# Changing a minibinder against TraM

The target is the transcriptional repressor TraM from Agrobacterium fabrum.

Target sequence: MESEDATLTKKVELRPLVGLTRGLHPADLEKLTIDAIRAHRRLVEKADELFQALPESYKSGKEVGGPQHLCYIEASIEMHAQMSAVSTLISILGYIPNATVN

Starting binder: PKIFKEFLEEVEEVKKELSPEDAKELEKLANEFVEFIEKNIEKLNETAFEYFMWPFLEEVLQKVDVSDDVIFSFARILKEEFKKVKEELEKQ

Folding the sequences together gives this model.
Amino acid sequence: MESEDATLTKKVELRPLVGLTRGLHPADLEKLTIDAIRAHRRLVEKADELFQALPESYKSGKEVGGPQHLCYIEASIEMHAQMSAVSTLISILGYIPNATVN
Amino acid sequence: PKIFKEFLEEVEEVKKELSPEDAKELEKLANEFVEFIEKNIEKLNETAFEYFMWPFLEEVLQKVDVSDDVIFSFARILKEEFKKVKEELEKQ
């Protein structure tokens, strides 16, 4: 990731998505964006569940590392990365679509 | 602020465990977020609220030394209170 380019183009965090979605029908772009929002919700639930499953020593930061802690960290990374994708797709779409909660 | 009293009460509880500098920063970020939502409340649906809420929570994680449990707790409280505020507005 080129941080200087990201700084110069603050409106769009994941610039490859601009090229990837170029020319899509608006309905298809909206579908992708809604799907991304729903995926982010699932990743939040997953990260929350994995955090709550950690032993108290890991929740408090007294212990770090090992397979269970890394599983939580990976879920948290996915959650934050997905929010960047959501933000970028909304910027490309030009409005916040209604992703109803099922 | 007239909305999100439960969230702001939770912010006050979390501030008790923070350094003075972090407590001041959390208070500033939380008040700015609540003011933004209050100003726009009639225009927001749940999806739009989440879109603005998550960058706020990520900014808190970036600037304030809080555990992840606090962020997940804030998210739950904010989403529940948003629903209550919207229900009250629909009655009026």
């Amino acid at each position: 990731m080129e941080s200087e380019d990201a700084t110069l183009t603050k409106k769009v965090e994941l610039r490859p998505l601009v090229g990837l979605t170029r020319g899509l029908h608006p309905a298809d772009l909206e579908k992708l964006t809604i799907d991304a929002i729903r995926a982010h919700r699932r990743l939040v639930e997953k990260a929350d569940e994995l955090f709550q499953a950690l032993p108290e020593s890991y929740k408090s930061g007294k212990e770090v590392g090992g397979p269970q802690h890394l599983c939580y960290i990976e879920a948290s990374i996915e959650m934050h990365a997905q929010m960047s994708a959501v933000s970028t797709l909304i910027s490309i779409l030009g409005y916040i679509p209604n992703a109803t909660v099922n | 602020p007239k909305i999100f009293k439960e969230f702001l009460e939770e912010v006050e509880e979390v501030k008790k465990e923070l350094s003075p500098e972090d407590a001041k920063e959390l208070e500033k970020l939380a008040n700015e977020f609540v003011e933004f939502i209050e100003k726009n409340i009639e225009k927001l649906n749940e999806t739009a609220f989440e879109y603005f809420m998550w960058p706020f929570l990520e900014e808190v994680l970036q600037k304030v030394d809080v555990s992840d449990d606090v962020i997940f707790s804030f998210a739950r409280i904010l989403k529940e209170e948003f629903k209550k505020v919207k229900e009250e507005l629909e009655k009026q």

All structures and outcomes here are computed predictions, and none has been checked by experiment.

## Candidate 1

The starting binder, our first template, gets tyrosine in place of both Phe52 and Phe72, and serine in place of Glu58. On the target, Phe52 touches Ile96, Glu58 contacts His80 and Met83, and Phe72 covers Ala47, Asp48 and Phe51. For predicted binding, the combination is very detrimental. No reliable pose emerges, and no single change can be blamed.

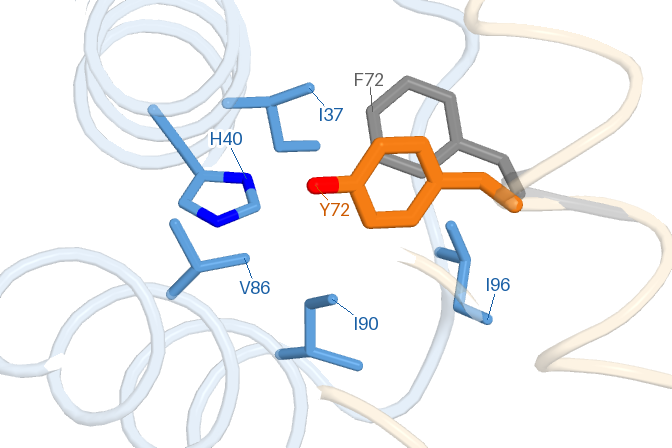
Tyrosine in place of Phe72, with the old binder overlaid on the new pose: old side chain gray, new orange, and target residues including Ile37, His40 and Ile90 blue. In every panel, a dashed line is a polar contact in that particular model; the text counts only contacts that most of the models share.

## Candidate 2

Asparagine goes in place of binder Trp54, which lies against target His40, Val44 and Met83. The predicted outcome is a loss of binding. Asparagine no longer reaches Val44, suggesting that this largely nonpolar patch needs a broad side chain.

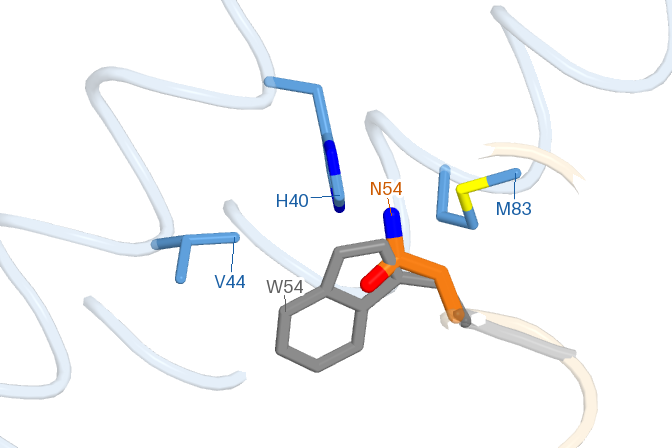
Asparagine in place of Trp54, with target His40, Val44 and Met83.

## Candidate 3

The binder takes valine in place of Glu46, glutamine in place of Glu50 and histidine in place of Phe72. The originals respectively graze target Val101, pair with Arg41 and cover the Phe51 patch. Modelled recognition is far poorer than in the template. The salt bridge disappears, and histidine leaves target Ala47 and Asp48 while hydrogen bonding to Tyr72. Either loss could matter.

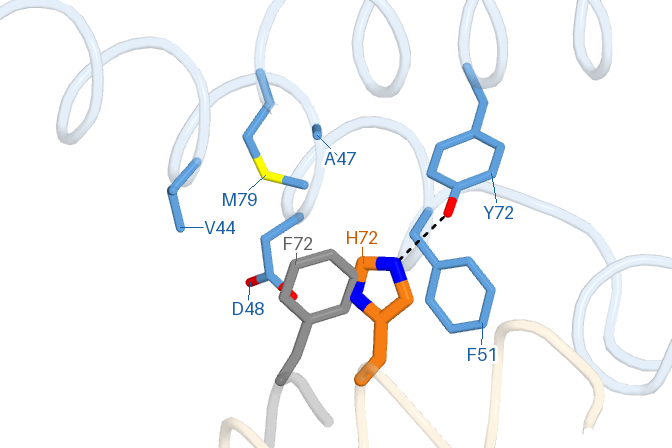
Histidine in place of Phe72, with target Ala47, Asp48, Phe51 and Tyr72.

## Candidate 4

This binder has lysine in place of Thr47, tryptophan in place of Glu50 and histidine in place of Arg76. Thr47 hydrogen bonds to target Arg41, Asn98 and the Ala99 backbone, while the other two form salt bridges with target Arg41 and Asp48. The thing to know is that the set greatly weakens the predicted interaction. The pose is uncertain, possibly because both charge pairs are removed.

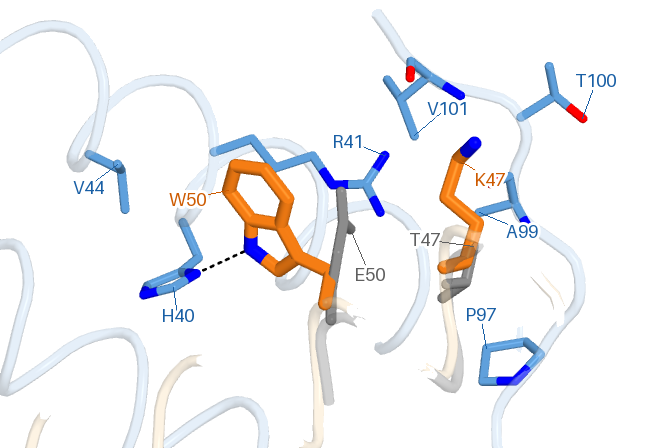
Lysine and tryptophan in place of Thr47 and Glu50, with target Arg41 and Ala99.

## Candidate 5

Asparagine goes in place of binder Thr47, which rests on target Ile37 amid its hydrogen bonds. The change rates as affinity-reducing in the prediction. Asparagine keeps target Ile37 and Arg41 but trades Asn98 and Ala99 for the Pro97 backbone. Threonine's compact, branched shape may fit this loop better.

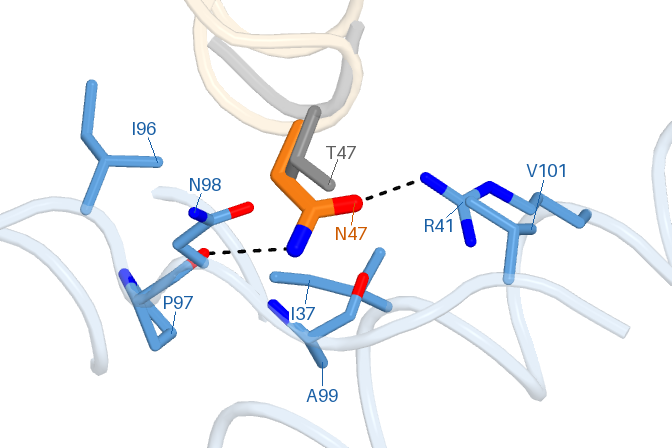
Asparagine in place of Thr47, with target Ile37, Arg41 and Pro97.

## Candidate 6

The binder gets leucine in place of Glu50, glutamine in place of Glu58 and threonine in place of Leu61. Glu50 pairs with target Arg41, while Glu58 hydrogen bonds to target His80 and Leu61 brushes it. For computed binding, this is highly detrimental. Without a dependable pose, the missing salt bridge is only a suspect.

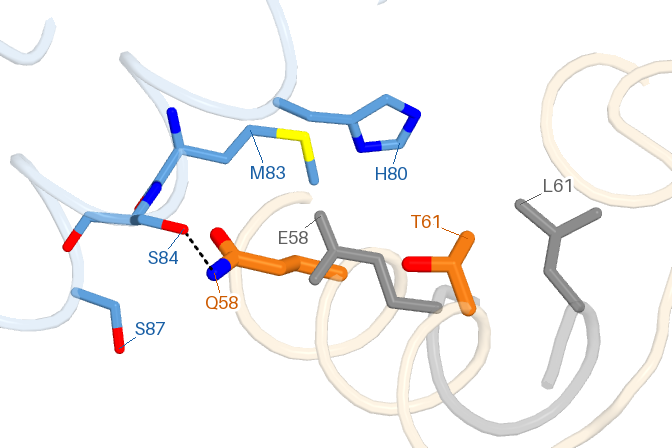
Glutamine and threonine in place of Glu58 and Leu61, with target His80 and Met83.

## Candidate 7

The binder changes are asparagine in place of Thr47, isoleucine in place of Asp69 and lysine in place of Arg76. Thr47 holds the target's loop, Asp69 contacts its Phe51 and Gln52, and Arg76 pairs with its Asp48. The expected outcome is a large loss of binding. The pose is too uncertain to explain this, though Asn47 already hurts alone.

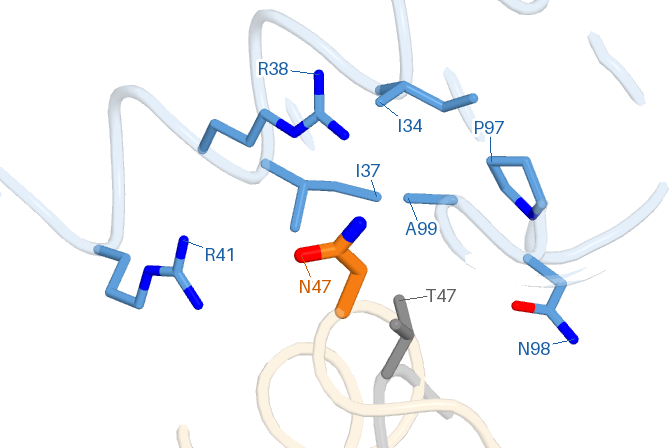
Asparagine in place of Thr47, with target Ile37, Arg38 and Arg41.

## Candidate 8

Serine goes in place of binder Tyr51, which nestles among target Met83, Ser87, Ile90 and Ile96. Predicted recognition is poorer than in the template. Only the Ile96 contact survives, so serine probably leaves this hydrophobic site underfilled.

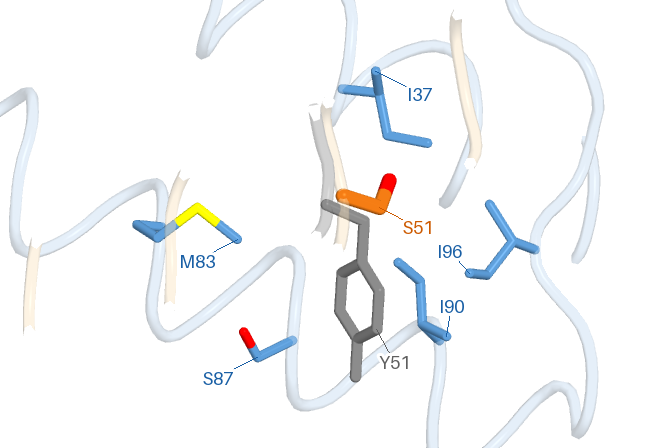
Serine in place of Tyr51, with target Met83, Ile90 and Ile96.

## Candidate 9

Aspartate goes in place of binder Glu58, which hydrogen bonds to target His80 and leans on Met83. This leaves the modelled interaction essentially alone, and the template stays. The shorter acid only skims both residues, suggesting that the hydrogen bond contributes little.

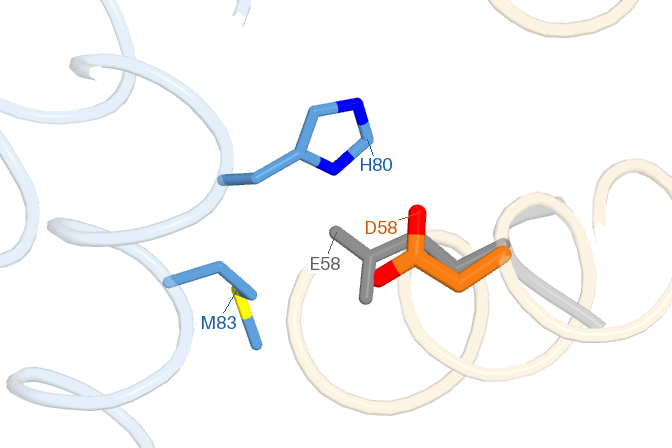
Aspartate in place of Glu58, with target His80 and Met83.

## Candidate 10

The binder takes serine in place of Asn45, tyrosine in place of Pro55 and histidine in place of Glu58. Asn45 grazes target Asn98, the other two touch target Met83, and Glu58 also bonds to target His80. The set is predicted to be affinity-reducing. Serine makes no lasting contact, tyrosine adds target Glu2, and histidine keeps His80 but loses Met83. Hydrogen bonds to target Arg41 and Gln52 vanish elsewhere, perhaps because the added bulk disturbs the fit.

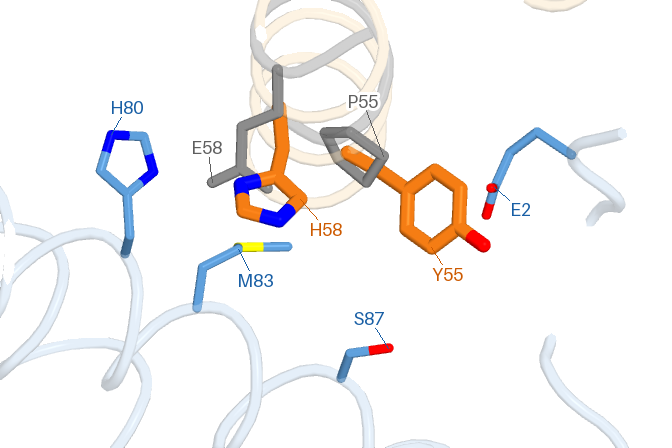
Tyrosine and histidine in place of Pro55 and Glu58, with target Glu2, His80 and Met83.

## Candidate 11

This binder has tryptophan in place of Thr47, threonine in place of Leu61 and tyrosine in place of Asp69. The originals respectively hold the target's loop, brush its His80 and contact its Phe51 and Gln52. For predicted binding, the trio is strongly detrimental. Tryptophan spreads from target Ile34 across to Val101, threonine makes no stable contact, and tyrosine keeps only Phe51. The binder shifts and loses packing on target His80, Met83 and Ile96, plausibly to accommodate the tryptophan.

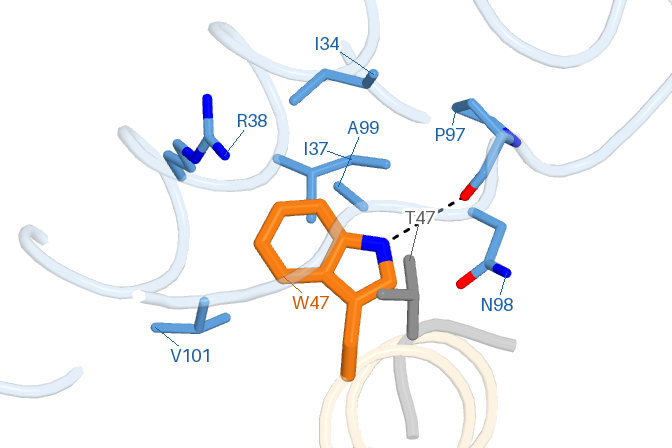
Tryptophan in place of Thr47, with target Ile34, Ile37 and Val101.

## Candidate 12

The binder gets serine in place of Thr47, asparagine in place of Glu58 and glutamate in place of Lys63. Thr47 sits between target Ile37 and the loop, Glu58 meets target His80 and Met83, and Lys63 has no regular partner. The computed outcome is a loss of binding. Serine loses target Ile37 and Asn98, asparagine hardly reaches His80, and glutamate finds no partner. Threonine's missing methyl group may contribute.

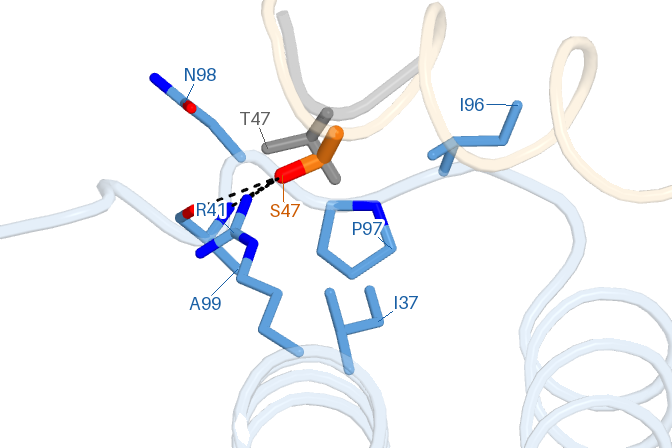
Serine in place of Thr47, with target Ile37, Arg41 and Ala99.

## Candidate 13

Tryptophan goes in place of binder Asp69, which touches target Phe51 and hydrogen bonds to Gln52. Predicted recognition about equals that of the template, which is retained. Tryptophan keeps Phe51 without the hydrogen bond, so the position seems to tolerate bulk without rewarding it.

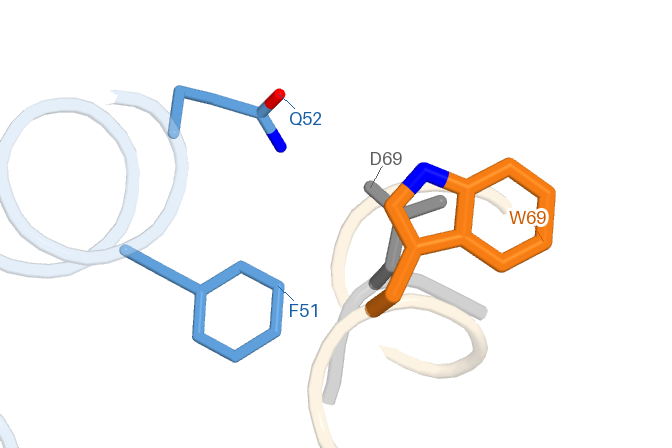
Tryptophan in place of Asp69, with target Phe51 and Gln52.

## Candidate 14

Tyrosine goes in place of binder Phe72, which covers target Ala47, Asp48 and Phe51. This slightly strengthens the predicted interaction and becomes the template. The ring keeps those contacts and adds target Met79 and Tyr72, hydrogen bonding to the latter, which may explain the gain. Candidate 1's loss therefore probably involves its other changes.

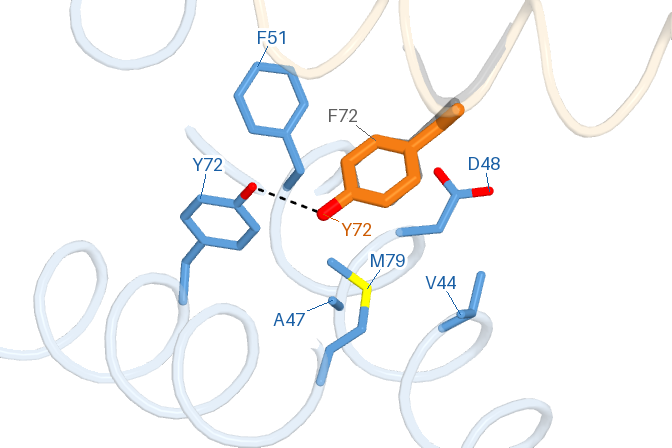
Tyrosine in place of binder Phe72, with target Phe51, Tyr72 and Met79.

## Candidate 15

Phenylalanine goes in place of binder Tyr51, which contacts target Met83, Ser87, Ile90 and Ile96. The change is computed to be affinity-neutral and is not kept. The same contacts persist, so, given the serine result, the ring appears to matter more than the hydroxyl.

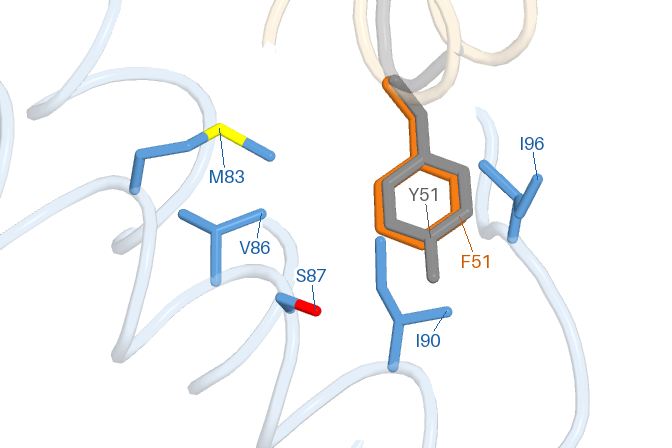
Phenylalanine in place of Tyr51, with target Met83, Ser87 and Ile90.

## Candidate 16

Glutamate goes in place of binder Asp69, the neighbor of target Phe51 and Gln52. For modelled binding, this is slightly beneficial, and Glu69 joins Tyr72 in the template. The packing and hydrogen bond are unchanged, so the contacts do not explain the gain.

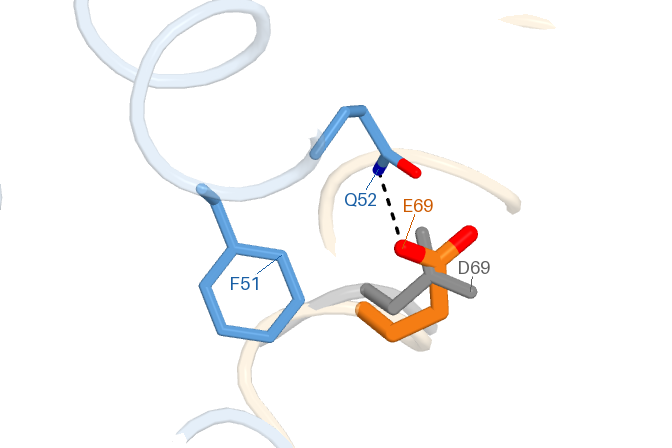
Glutamate in place of Asp69, with target Phe51 and Gln52.

## Candidate 17

Asparagine goes in place of binder Glu58, the partner of target His80 and Met83. The predicted outcome is no real change in binding, so Glu58 stays. Asparagine merely grazes both, again suggesting that these contacts are dispensable.

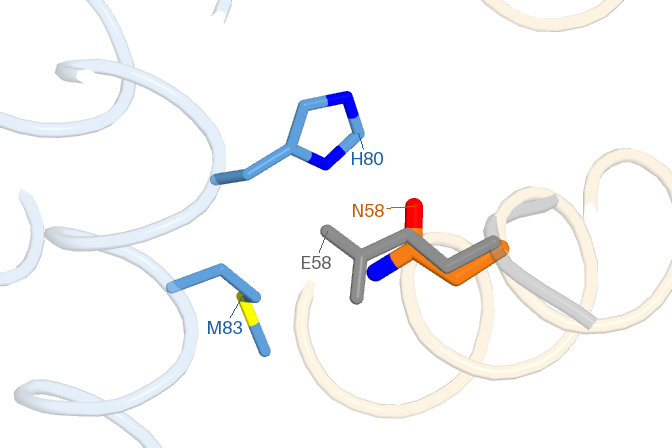
Asparagine in place of Glu58, with target His80 and Met83.

## Candidate 18

The binder takes valine in place of both Thr47 and Tyr51, and methionine in place of Trp54. Thr47 holds the target's loop, while the two rings share its Met83 and nearby residues. Expected recognition is far poorer than in the template. No trustworthy pose results, but removing threonine's hydroxyl and both rings plausibly strips the interface's core.

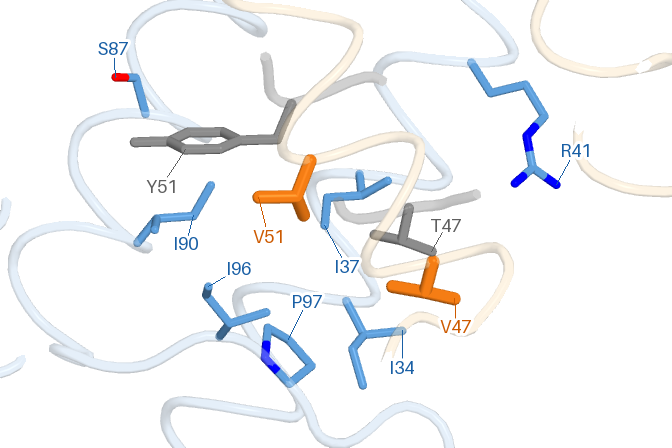
Valine in place of Thr47 and Tyr51, with target Ile37, Ile90 and Ile96.

## Candidate 19

The binder gets isoleucine in place of Leu44, serine in place of Pro55 and phenylalanine in place of Tyr72. Leu44, in a loop, has no regular target partner, Pro55 touches target Met83, and Tyr72 covers the target's Phe51 patch. Together the changes strengthen the predicted interaction, and all enter the template.

Isoleucine also lacks a partner, serine only skims Met83, and phenylalanine gives up target Met79 and the hydrogen bond to target Tyr72. Binder Tyr51 gains target Val86 and a hydrogen bond to Ser87, while binder Thr47 settles against target Asn98 but loses its bond to Arg41. Removing a proline may relax the binder's third helix, though no change here is isolated.

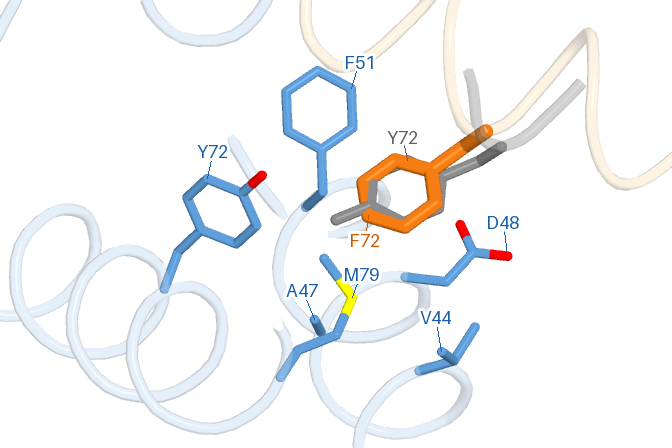
Phenylalanine in place of binder Tyr72, with target Phe51, Tyr72 and Met79.

## What TraM wants from a binder

Candidate 19 is the best overall, predicted to bind far better than the start. It carries Ile44, Ser55 and Glu69, with Phe72 restored.

Final binder: PKIFKEFLEEVEEVKKELSPEDAKELEKLANEFVEFIEKNIEKINETAFEYFMWSFLEEVLQKVDVSDEVIFSFARILKEEFKKVKEELEKQ

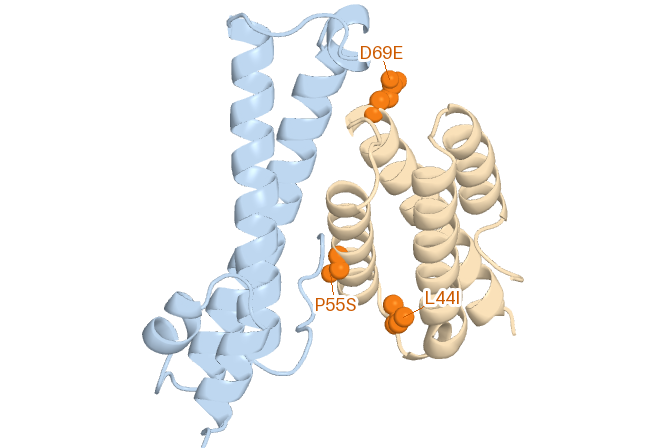
The final complex, with the target pale blue, the binder pale orange and side chains that differ from the start as orange spheres.

On the binder's third helix, the predictions favor threonine at 47, fitting between target Ile37 and the Asn98–Ala99 loop. They also favor tyrosine or phenylalanine at 51 and tryptophan at 54, covering the hydrophobic surface around target Met83. On the fourth helix, position 72 suits phenylalanine or tyrosine against target Phe51.

Binder Glu50 and Arg76 complement target Arg41 and Asp48 and look worth keeping, although neither is changed alone. Binder positions 58 and 69 are more forgiving. Glutamate has a slight edge at 69, though in the final model it lacks the bond to target Gln52 and lies near the like-charged Glu56. Ile44 and Ser55 are supported only as part of a combination.

The predictions argue against shrinking the binder's central aromatics, enlarging position 47 or removing the salt bridges. Extra contacts at one position are a poor guide when they cost packing elsewhere.